Q: What is the target, and where does the binder sit?

A: It is SpoU, a tRNA G18 ribose-2'-O-methylase from Brucellaceae. The site combines a loop rich in aromatic residues with neighbouring helices that carry many charged side chains.

Q: Here is the target sequence, possibly a single domain: MNNQTVNNSVIFINDLADKRLGAYLNIKERDLTGRQSRFIAEGKVVLRVLLQSAQFEAESLLITENKLAGLQDILSICPTHVPVYVVSAENMDQIAGFHVHRGVLAVGIRKTPNDINTLINHMPKNGLMLILCGISNHDNIGSIFRNAAAFEAACVLLDETCCDPLYRKAIRVSVGATLQVPYAHSCQIDDIVKTVAEAGINLIALSPQSTQSLYDLPVEGRTALLLGTEGEGLPNHLLSSLQTARIPMSRRFDSLNVATASGIALSCLSRSSFL

And here is the starting minibinder, 94 residues long: GKTLKDLYEEFKKMVESGSDDLNAFFDKNEDDLDAVFEKYFGNVNIGELLSEANDMDLSQYGLSEEEIKDLREFGKLYDKAYARKQKRMAEKKQ

This is the structural model for those sequences.
């Protein structure tokens, strides 16, 4: 029997100036919670991932009154100390700045940030990891994390210029994968590359200019895929100093979206695990 | 299930009647809206996507030219209905 009784903490709020709504106000326009410690989860699917996470926890839930009955399975796994705020449908839209059709939001917090060396130490013997350099677009970050989850990448390492995986829109695009796949959001790409190389991991930069086919790479051993775009991501000194590979494609149109490239590369390098 | 065009036409009819009852429309069509929008955009908040539809590059999502046109018009109608609702809510507070 689940002893978590979320209805005892259900708090109906009629006043839009109520301070308990502060983290939810105007989330369309800006992130009102800190990127390093707090974030907004949207919808039942993502909220379930949050509530079952070992790395994150819910600080509060905000539910549209008419959706409460349909959310009882979520509420049954919600810890009793987590307040559940309830508002009218009209007030929810005004709080968020857009129509929240699924009727549920949550404020999440990170329990413990990941350290790169810890992530490397937990990497399986034939595991894959991603290293992202300069991926600032939240659609790409979310899609890359969704791919990483689907192909069971051990972790994702992001340099300081990447979009924060806890940005609300990135979490949503990822379908909560940013709350499942271990990641570290570090300072500089050169430090990340150095640490990974010193750990003896096979580091491959994905580049359309490479003469090495991705499909010729071994699938055994620990591998790190380094991704970025030509104009934004990978500094030339990394491309000249690292082993590179390309996804074979047309030479006349070789502009592939980085999230799509990540999915193809992950599928290729993990193929023996899923056949 | 309903297509994007079916949902757009139903929403258009609602807005043209003077209604701003977004909750009624989205609740009635929840499953169809989720299915249609997930097909092209994955897990999105549909209200937020509609508010951004006229500022997005829609060519990358596998939409037909007709579907792009319908989605942009849907977004315009959404903005109108949302603004109408927000004005009504502001007048109630006075």
């Amino acid at each position: 029997m689940n002893n978590q009784t979320v209805n005892n903490s259900v708090i109906f709020i009629n006043d839009l100036a109520d301070k308990r709504l502060g983290a939810y106000l105007n989330i369309k326009e800006r992130d009102l919670t800190g990127r390093q410690s707090r974030f907004i989860a949207e919808g039942k699917v993502v909220l379930r991932v949050l509530l079952q996470s070992a790395q994150f926890e819910a600080e509060s839930l905000l539910i549209t009154e008419n959706k409460l009955a349909g959310l009882q399975d979520i509420l049954s796994i919600c810890p009793t100390h987590v307040p559940v705020y309830v508002v009218s449908a009209e007030n929810m839209d005004q709080i968020a700045g857009f129509h929240v059709h699924r009727g549920v939001l949550a404020v999440g917090i990170r329990k413990t940030p990941n350290d790169i060396n810890t992530l490397i130490n937990h990497m399986p013997k034939n595991g894959l990891m991603l290293i992202l350099c300069g991926i600032s677009n939240h659609d790409n970050i979310g899609s890359i994390f969704r791919n990483a989850a689907a192909f069971e990448a051990a972790c994702v390492l992001l340099d300081e210029t990447c979009c924060d995986p806890l940005y609300r829109k990135a979490i949503r695009v990822s379908v909560g994968a940013t709350l499942q796949v271990p990641y570290a959001h570090s300072c500089q790409i050169d430090d990340i590359v150095k640490t990974v190389a010193e750990a003896g991991i096979n580091l491959i930069a994905l580049s359309p200019q490479s003469t090495q086919s991705l499909y010729d790479l071994p699938v055994e051993g620990r591998t790190a895929l380094l991704l970025g775009t030509e104009g934004e991501g990978l500094p030339n000194h990394l491309l000249s100093s690292l082993q590179t590979a390309r996804i074979p494609m047309s030479r006349r149109f070789d502009s592939l979206n980085v999230a799509t490239a990540s999915g193809i590369a992950l599928s290729c390098l993990s193929r023996s695990s899923f056949l | 299930g309903k297509t994007l065009k079916d949902l757009y036409e139903e929403f258009k009819k609602m807005v043209e009647s003077g209604s701003d009852d977004l909750n009624a429309f989205f609740d009635k069509n929840e499953d169809d809206l989720d299915a249609v929008f997930e097909k092209y955009f994955g897990n999105v908040n549909i209200g937020e996507l509609l508010s951004e539809a006229n500022d997005m590059d829609l060519s990358q999502y596998g939409l037909s030219e007709e579907e792009i046109k319908d989605l942009r018009e849907f977004g315009k109608l959404y903005d109108k209905a949302y603004a109408r609702k927000q004005k009504r809510m502001a007048e109630k507070k006075q």

How do they meet?

A: Binder helices 2, 3 and 4 gather around the target loop from G97 to R102, while acidic binder residues pair with target K67, R102, R168, K169 and R172. All structures and effects on binding here are a model's informed guesses, not measurements. Each trial is compared with the parent, the best design so far.

Q: Trial 1 combines I46S, Y78M and Y82V. Does predicted binding rise?

A: No, it falls sharply, and the model cannot place the binder reliably. In the parent, I46 in helix 3 rests against target H101, while Y78 and Y82 in helix 4 lie along the target loop and hydrogen-bond to its backbone. The replacements remove bulk and both tyrosine hydroxyls, but no one substitution can be blamed.

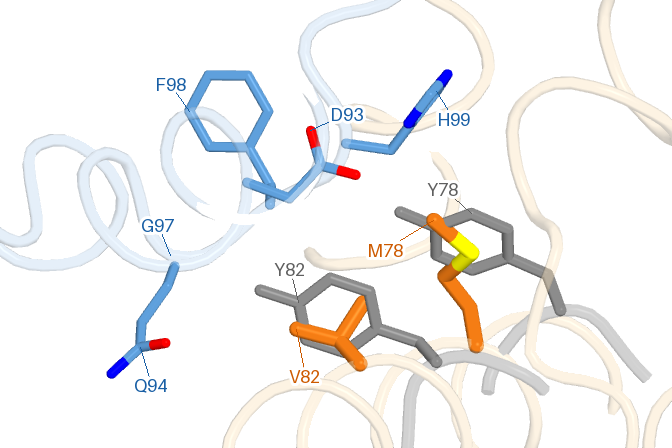
Y82V and Y78M near target D93, G97, F98 and H99, with old side chains gray, new ones orange and target residues blue. Here and below, any dashes link polar atoms that lie close in one sampled model; the discussion ignores those that don't recur across predictions.

Q: Is N43P, in trial 2, a gain-of-affinity substitution?

A: Yes, predicted affinity improves. In the loop before helix 3, N43 hydrogen-bonds to the backbone of target R172. Proline trades that for nonpolar contact with target V175, and binder Y61 gains a hydrogen bond to target D139. The ring may also stiffen the loop. This variant becomes the parent.

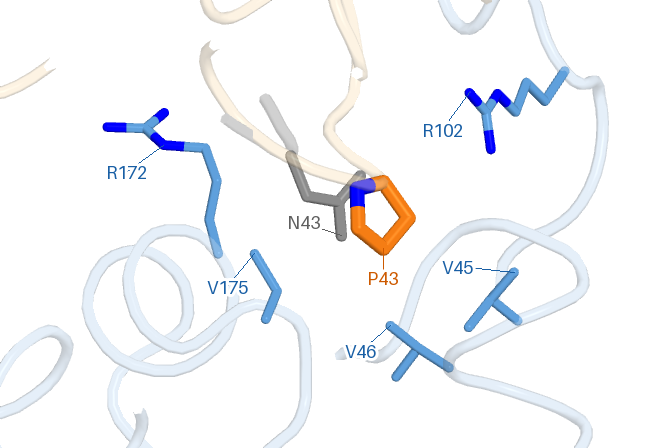
N43P with target R102, R172 and V175.

Q: In the model, does trial 3's E48I tighten or loosen the complex?

A: It loosens it greatly, leaving no dependable pose. E48 in helix 3 touches target F98 and forms a salt bridge with target R168. Isoleucine removes a possible repulsion from target E42, but the lost charge pairing probably matters more.

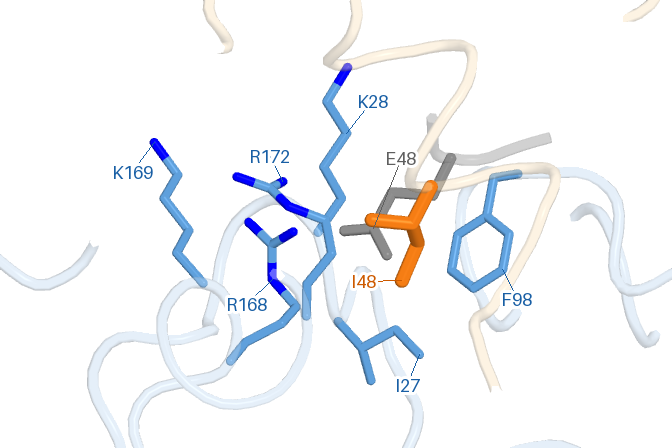
E48I with target F98, R168, K169 and R172.

Q: Does the K85R variant of trial 4 enhance binding?

A: No, predicted binding is essentially unaltered. Either side chain reaches from helix 4 to form a salt bridge with target D93. Arginine leans on D93 instead of target E90, binder P43 gains contact with target R172, and binder Y82 loses its hydrogen bond to target F98. The parent keeps lysine.

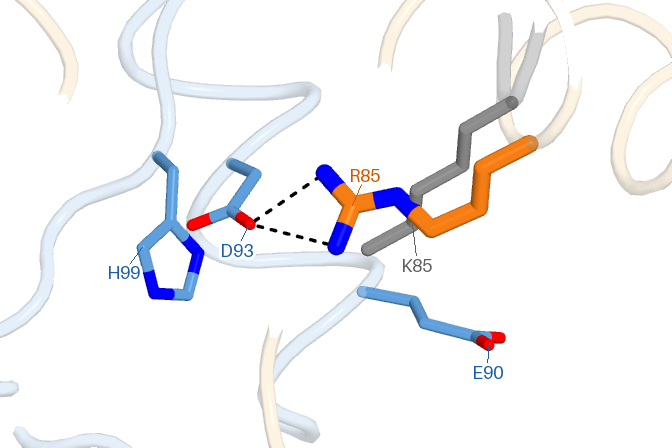
K85R with target E90, D93 and H99.

Q: Should I worry about what F26A does to binding in trial 5?

A: Yes, binding is predicted to worsen greatly, and the binder's placement becomes uncertain. F26 in helix 2 lies against target H99 and H101. Alanine's methyl group presumably cannot fill the space beside those rings.

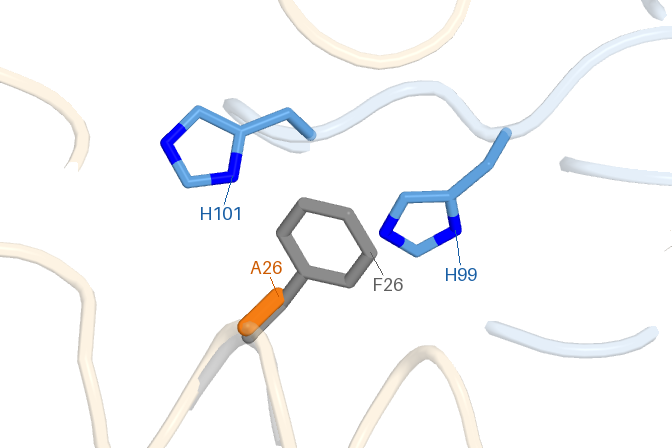
F26A with target H99 and H101.

Q: Does predicted binding rise after E38R in trial 6?

A: No, it falls steeply, without a trustworthy pose. E38 in helix 2 has no lasting contact with the target, so contacts do not explain this. Reversing a charge near target R102 may introduce repulsion.

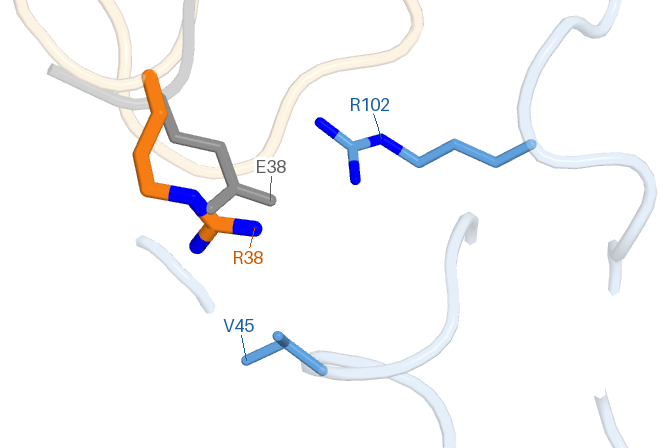
E38R with target V45 and R102.

Q: Does I46V gain affinity in trial 7?

A: No, predicted affinity is about the same. Valine, one carbon shorter, still rests on target H101, though the backbone hydrogen bond to it disappears. Binder E30 picks up contact with H101 and a salt bridge with target R102, perhaps compensating. The parent keeps isoleucine.

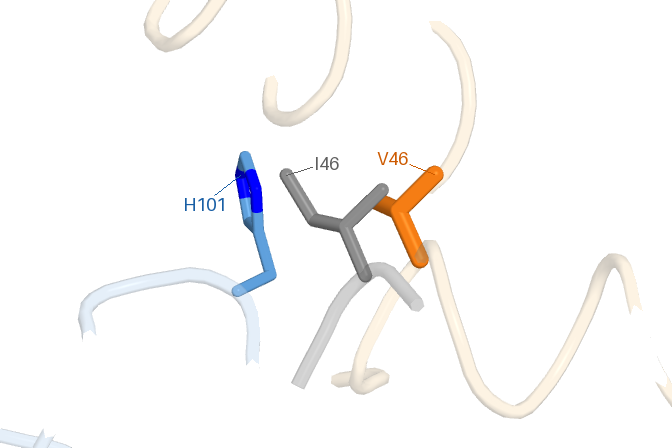
I46V with target H101.

Q: Trial 8 is E38K. Is the modelled complex tighter or looser?

A: Looser, though less drastically than with arginine. Neither glutamate nor lysine here touches the target consistently. Both positive replacements fare poorly, which suggests a longer-range charge effect or a disturbance within the binder.

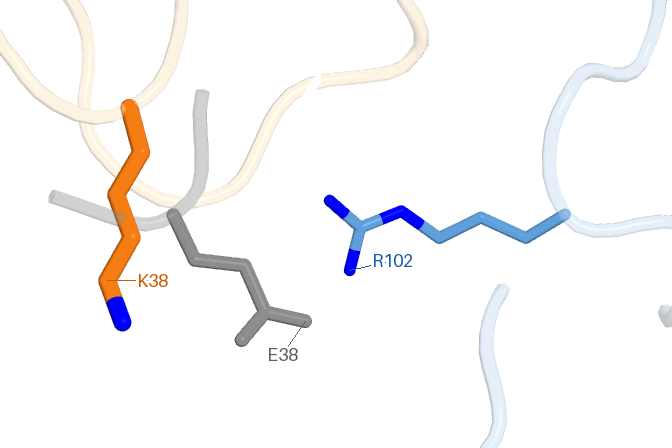
E38K with target R102.

Q: Do F26W, D27N and E52M together enhance binding in trial 9?

A: No, predicted binding is much reduced, and no convincing pose emerges. Tryptophan enlarges the ring beside target H99 and H101. The other substitutions remove the charges that pair D27 with target K67 and E52 with target K169. Crowding, lost salt bridges or both could be responsible.

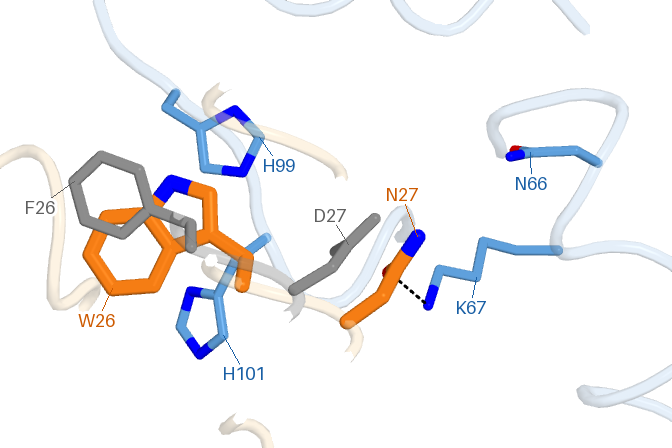
F26W and D27N with target N66, K67, H99 and H101.

Q: Trial 10 brings V44D, I46G and Y82Q. Any cause for worry?

A: Yes, binding is predicted to worsen, and the binder shifts. Position 44 leaves target R172 for a hydrogen bond to the backbone of target V45 and a salt bridge with target R102. However, G46 only grazes target H101, and Q82 touches target F98 without tyrosine's hydrogen bonds. Binder F26, P43 and N45 also lose contacts. New polar pairings apparently do not make up for the lost fit, though the substitutions cannot be judged separately.

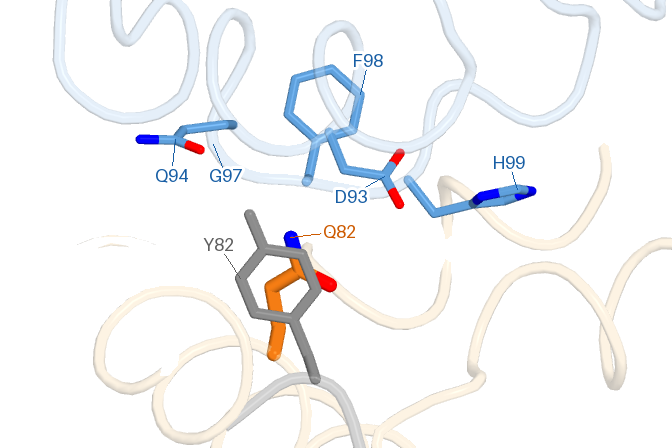
Y82Q with target D93, G97, F98 and H99.

Q: Does predicted binding rise with D34R, N45Y and Y78W in trial 11?

A: No, it drops a long way, and the model settles on no clear arrangement. D34 in helix 2 hydrogen-bonds to target H101 and pairs with target R102, which arginine would be expected to repel. Larger rings at 45 and 78 may crowd target F98 and H99. Any of these could contribute.

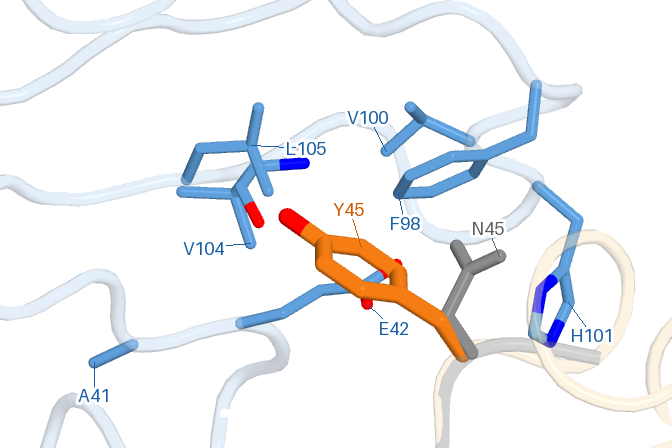
N45Y, with the variant laid onto the parent's pose, near target E42, F98, V100 and H101.

Q: Is trial 12's A35F a gain-of-affinity substitution?

A: No, predicted affinity barely changes. Neither side chain at this helix 2 position holds a contact with the target, so the ring seems to add nothing to the interface. Binder Y82 loses its hydrogen bond to target F98 at little apparent cost. Alanine stays.

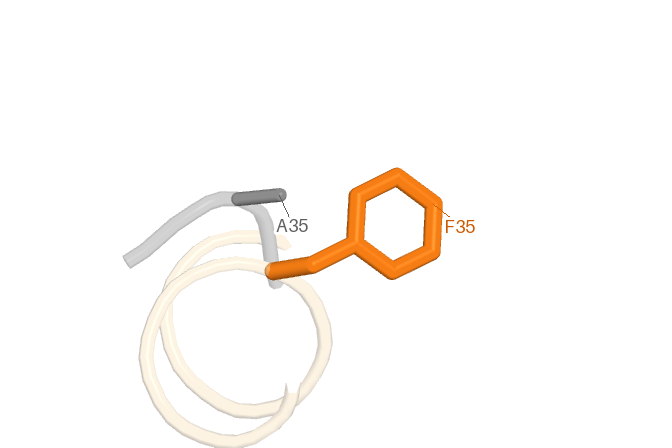
A35F, with no target residue close enough to be drawn.

Q: Does Y82W tighten or loosen the modelled complex in trial 13?

A: It tightens it. Tryptophan gives up tyrosine's hydrogen bonds to the backbone of target D93 and F98, but spreads across D93, G97 and F98. Binder Q86 also gains a hydrogen bond to target Q94. Broad ring contact seems worth more here than the hydroxyl. This is the new parent.

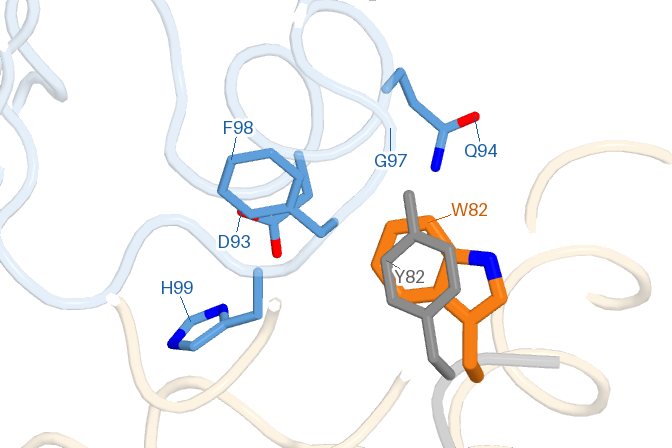
Y82W with target D93, Q94, G97 and F98.

Q: Trial 14 revisits K85R, now alongside W82. Does it enhance binding?

A: No, predicted binding again holds level. Arginine keeps the salt bridge with target D93 and the contact with target E90, and lies closer against D93, while binder L22 loses touch with target H99. Either positive side chain seems to serve, and lysine stays.

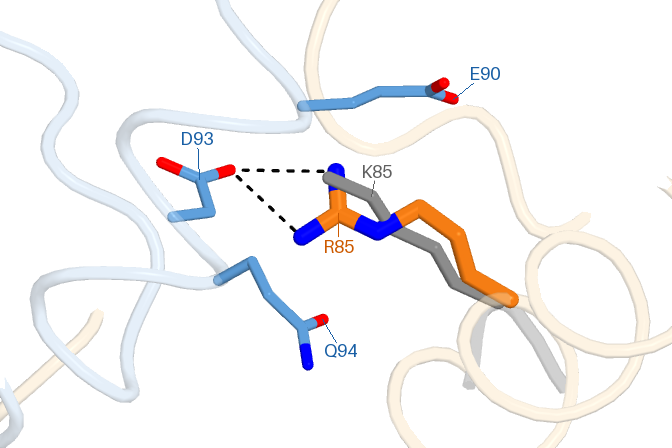
K85R with target E90, D93 and Q94.

Q: Should P43L, N45D and Y78F in trial 15 worry me?

A: Yes, binding is predicted to be far worse, and the pose is unreliable. Leucine replaces the proline now nestled against target R172, V173 and V175. Aspartate puts a charge beside target F98 and near target E42, and phenylalanine lacks the hydroxyl for bonding to target H99's backbone. Their separate costs are unknown.

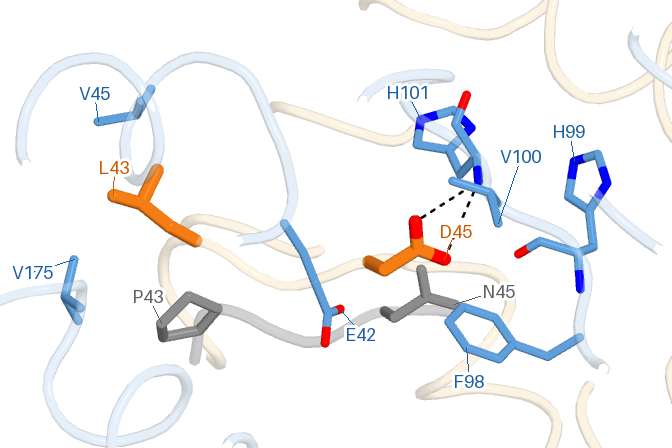
N45D and P43L with target E42, F98, H101 and V175.

Q: Does predicted binding rise after D34Y in trial 16?

A: No, it falls. Tyrosine lies against target R102 and hydrogen-bonds to it, but loses aspartate's salt bridge there and its hydrogen bond to target H101. A new hydrogen bond from binder N45 to target E42 does not rescue it. This spot appears to prefer a negative charge.

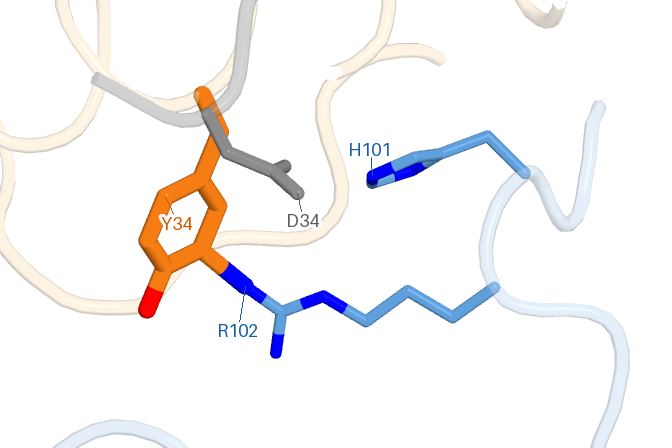
D34Y with target H101 and R102.

Q: Do L22F, N23S and L71V gain affinity in trial 17?

A: Yes, predicted affinity improves, and all three are kept. In helix 2, F22 takes over leucine's contact with target H99, perhaps offering a better surface for that ring. Position 23 only brushes the target before and after, and position 71 in helix 4 stays clear of it. Binder M89 gains contact with target Q94. No substitution can be credited alone.

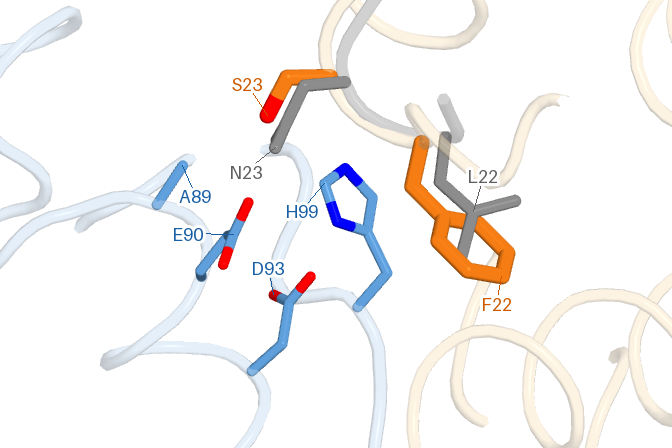
N23S and L22F with target A89, E90, D93 and H99.

Q: Which design is best overall?

A: The trial 17 variant, carrying L22F, N23S, N43P, L71V and Y82W. It has a confidently modelled interface and is predicted to bind far better than the start.

Its sequence is: GKTLKDLYEEFKKMVESGSDDFSAFFDKNEDDLDAVFEKYFGPVNIGELLSEANDMDLSQYGLSEEEIKDVREFGKLYDKAWARKQKRMAEKKQ

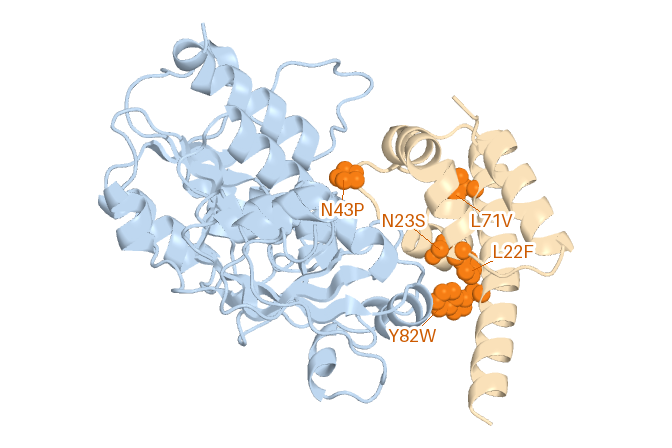
The final complex, with the target pale blue, the binder pale orange and side chains that differ from the start as orange spheres.

Q: What does this target want from a binder?

A: The predictions favor close packing around the target's G97 to R102 loop: phenylalanine at binder position 26, tryptophan at 82, and isoleucine or valine at 46. Proline suits position 43, beside target V175. F22 and Y78 flank target H99, though their positions change only in combinations.

Around that core, the predictions favor complementary charges: D34 for target R102, E48 for target R168, K169 and R172, and lysine or arginine at 85 for target D93. D27 and E52 also form salt bridges, with less direct evidence of their worth. The changes to avoid are shrinking F26 to alanine, replacing the acids at 34 or 48 with uncharged bulk, and putting a positive charge at 38, even though that position makes no lasting contact.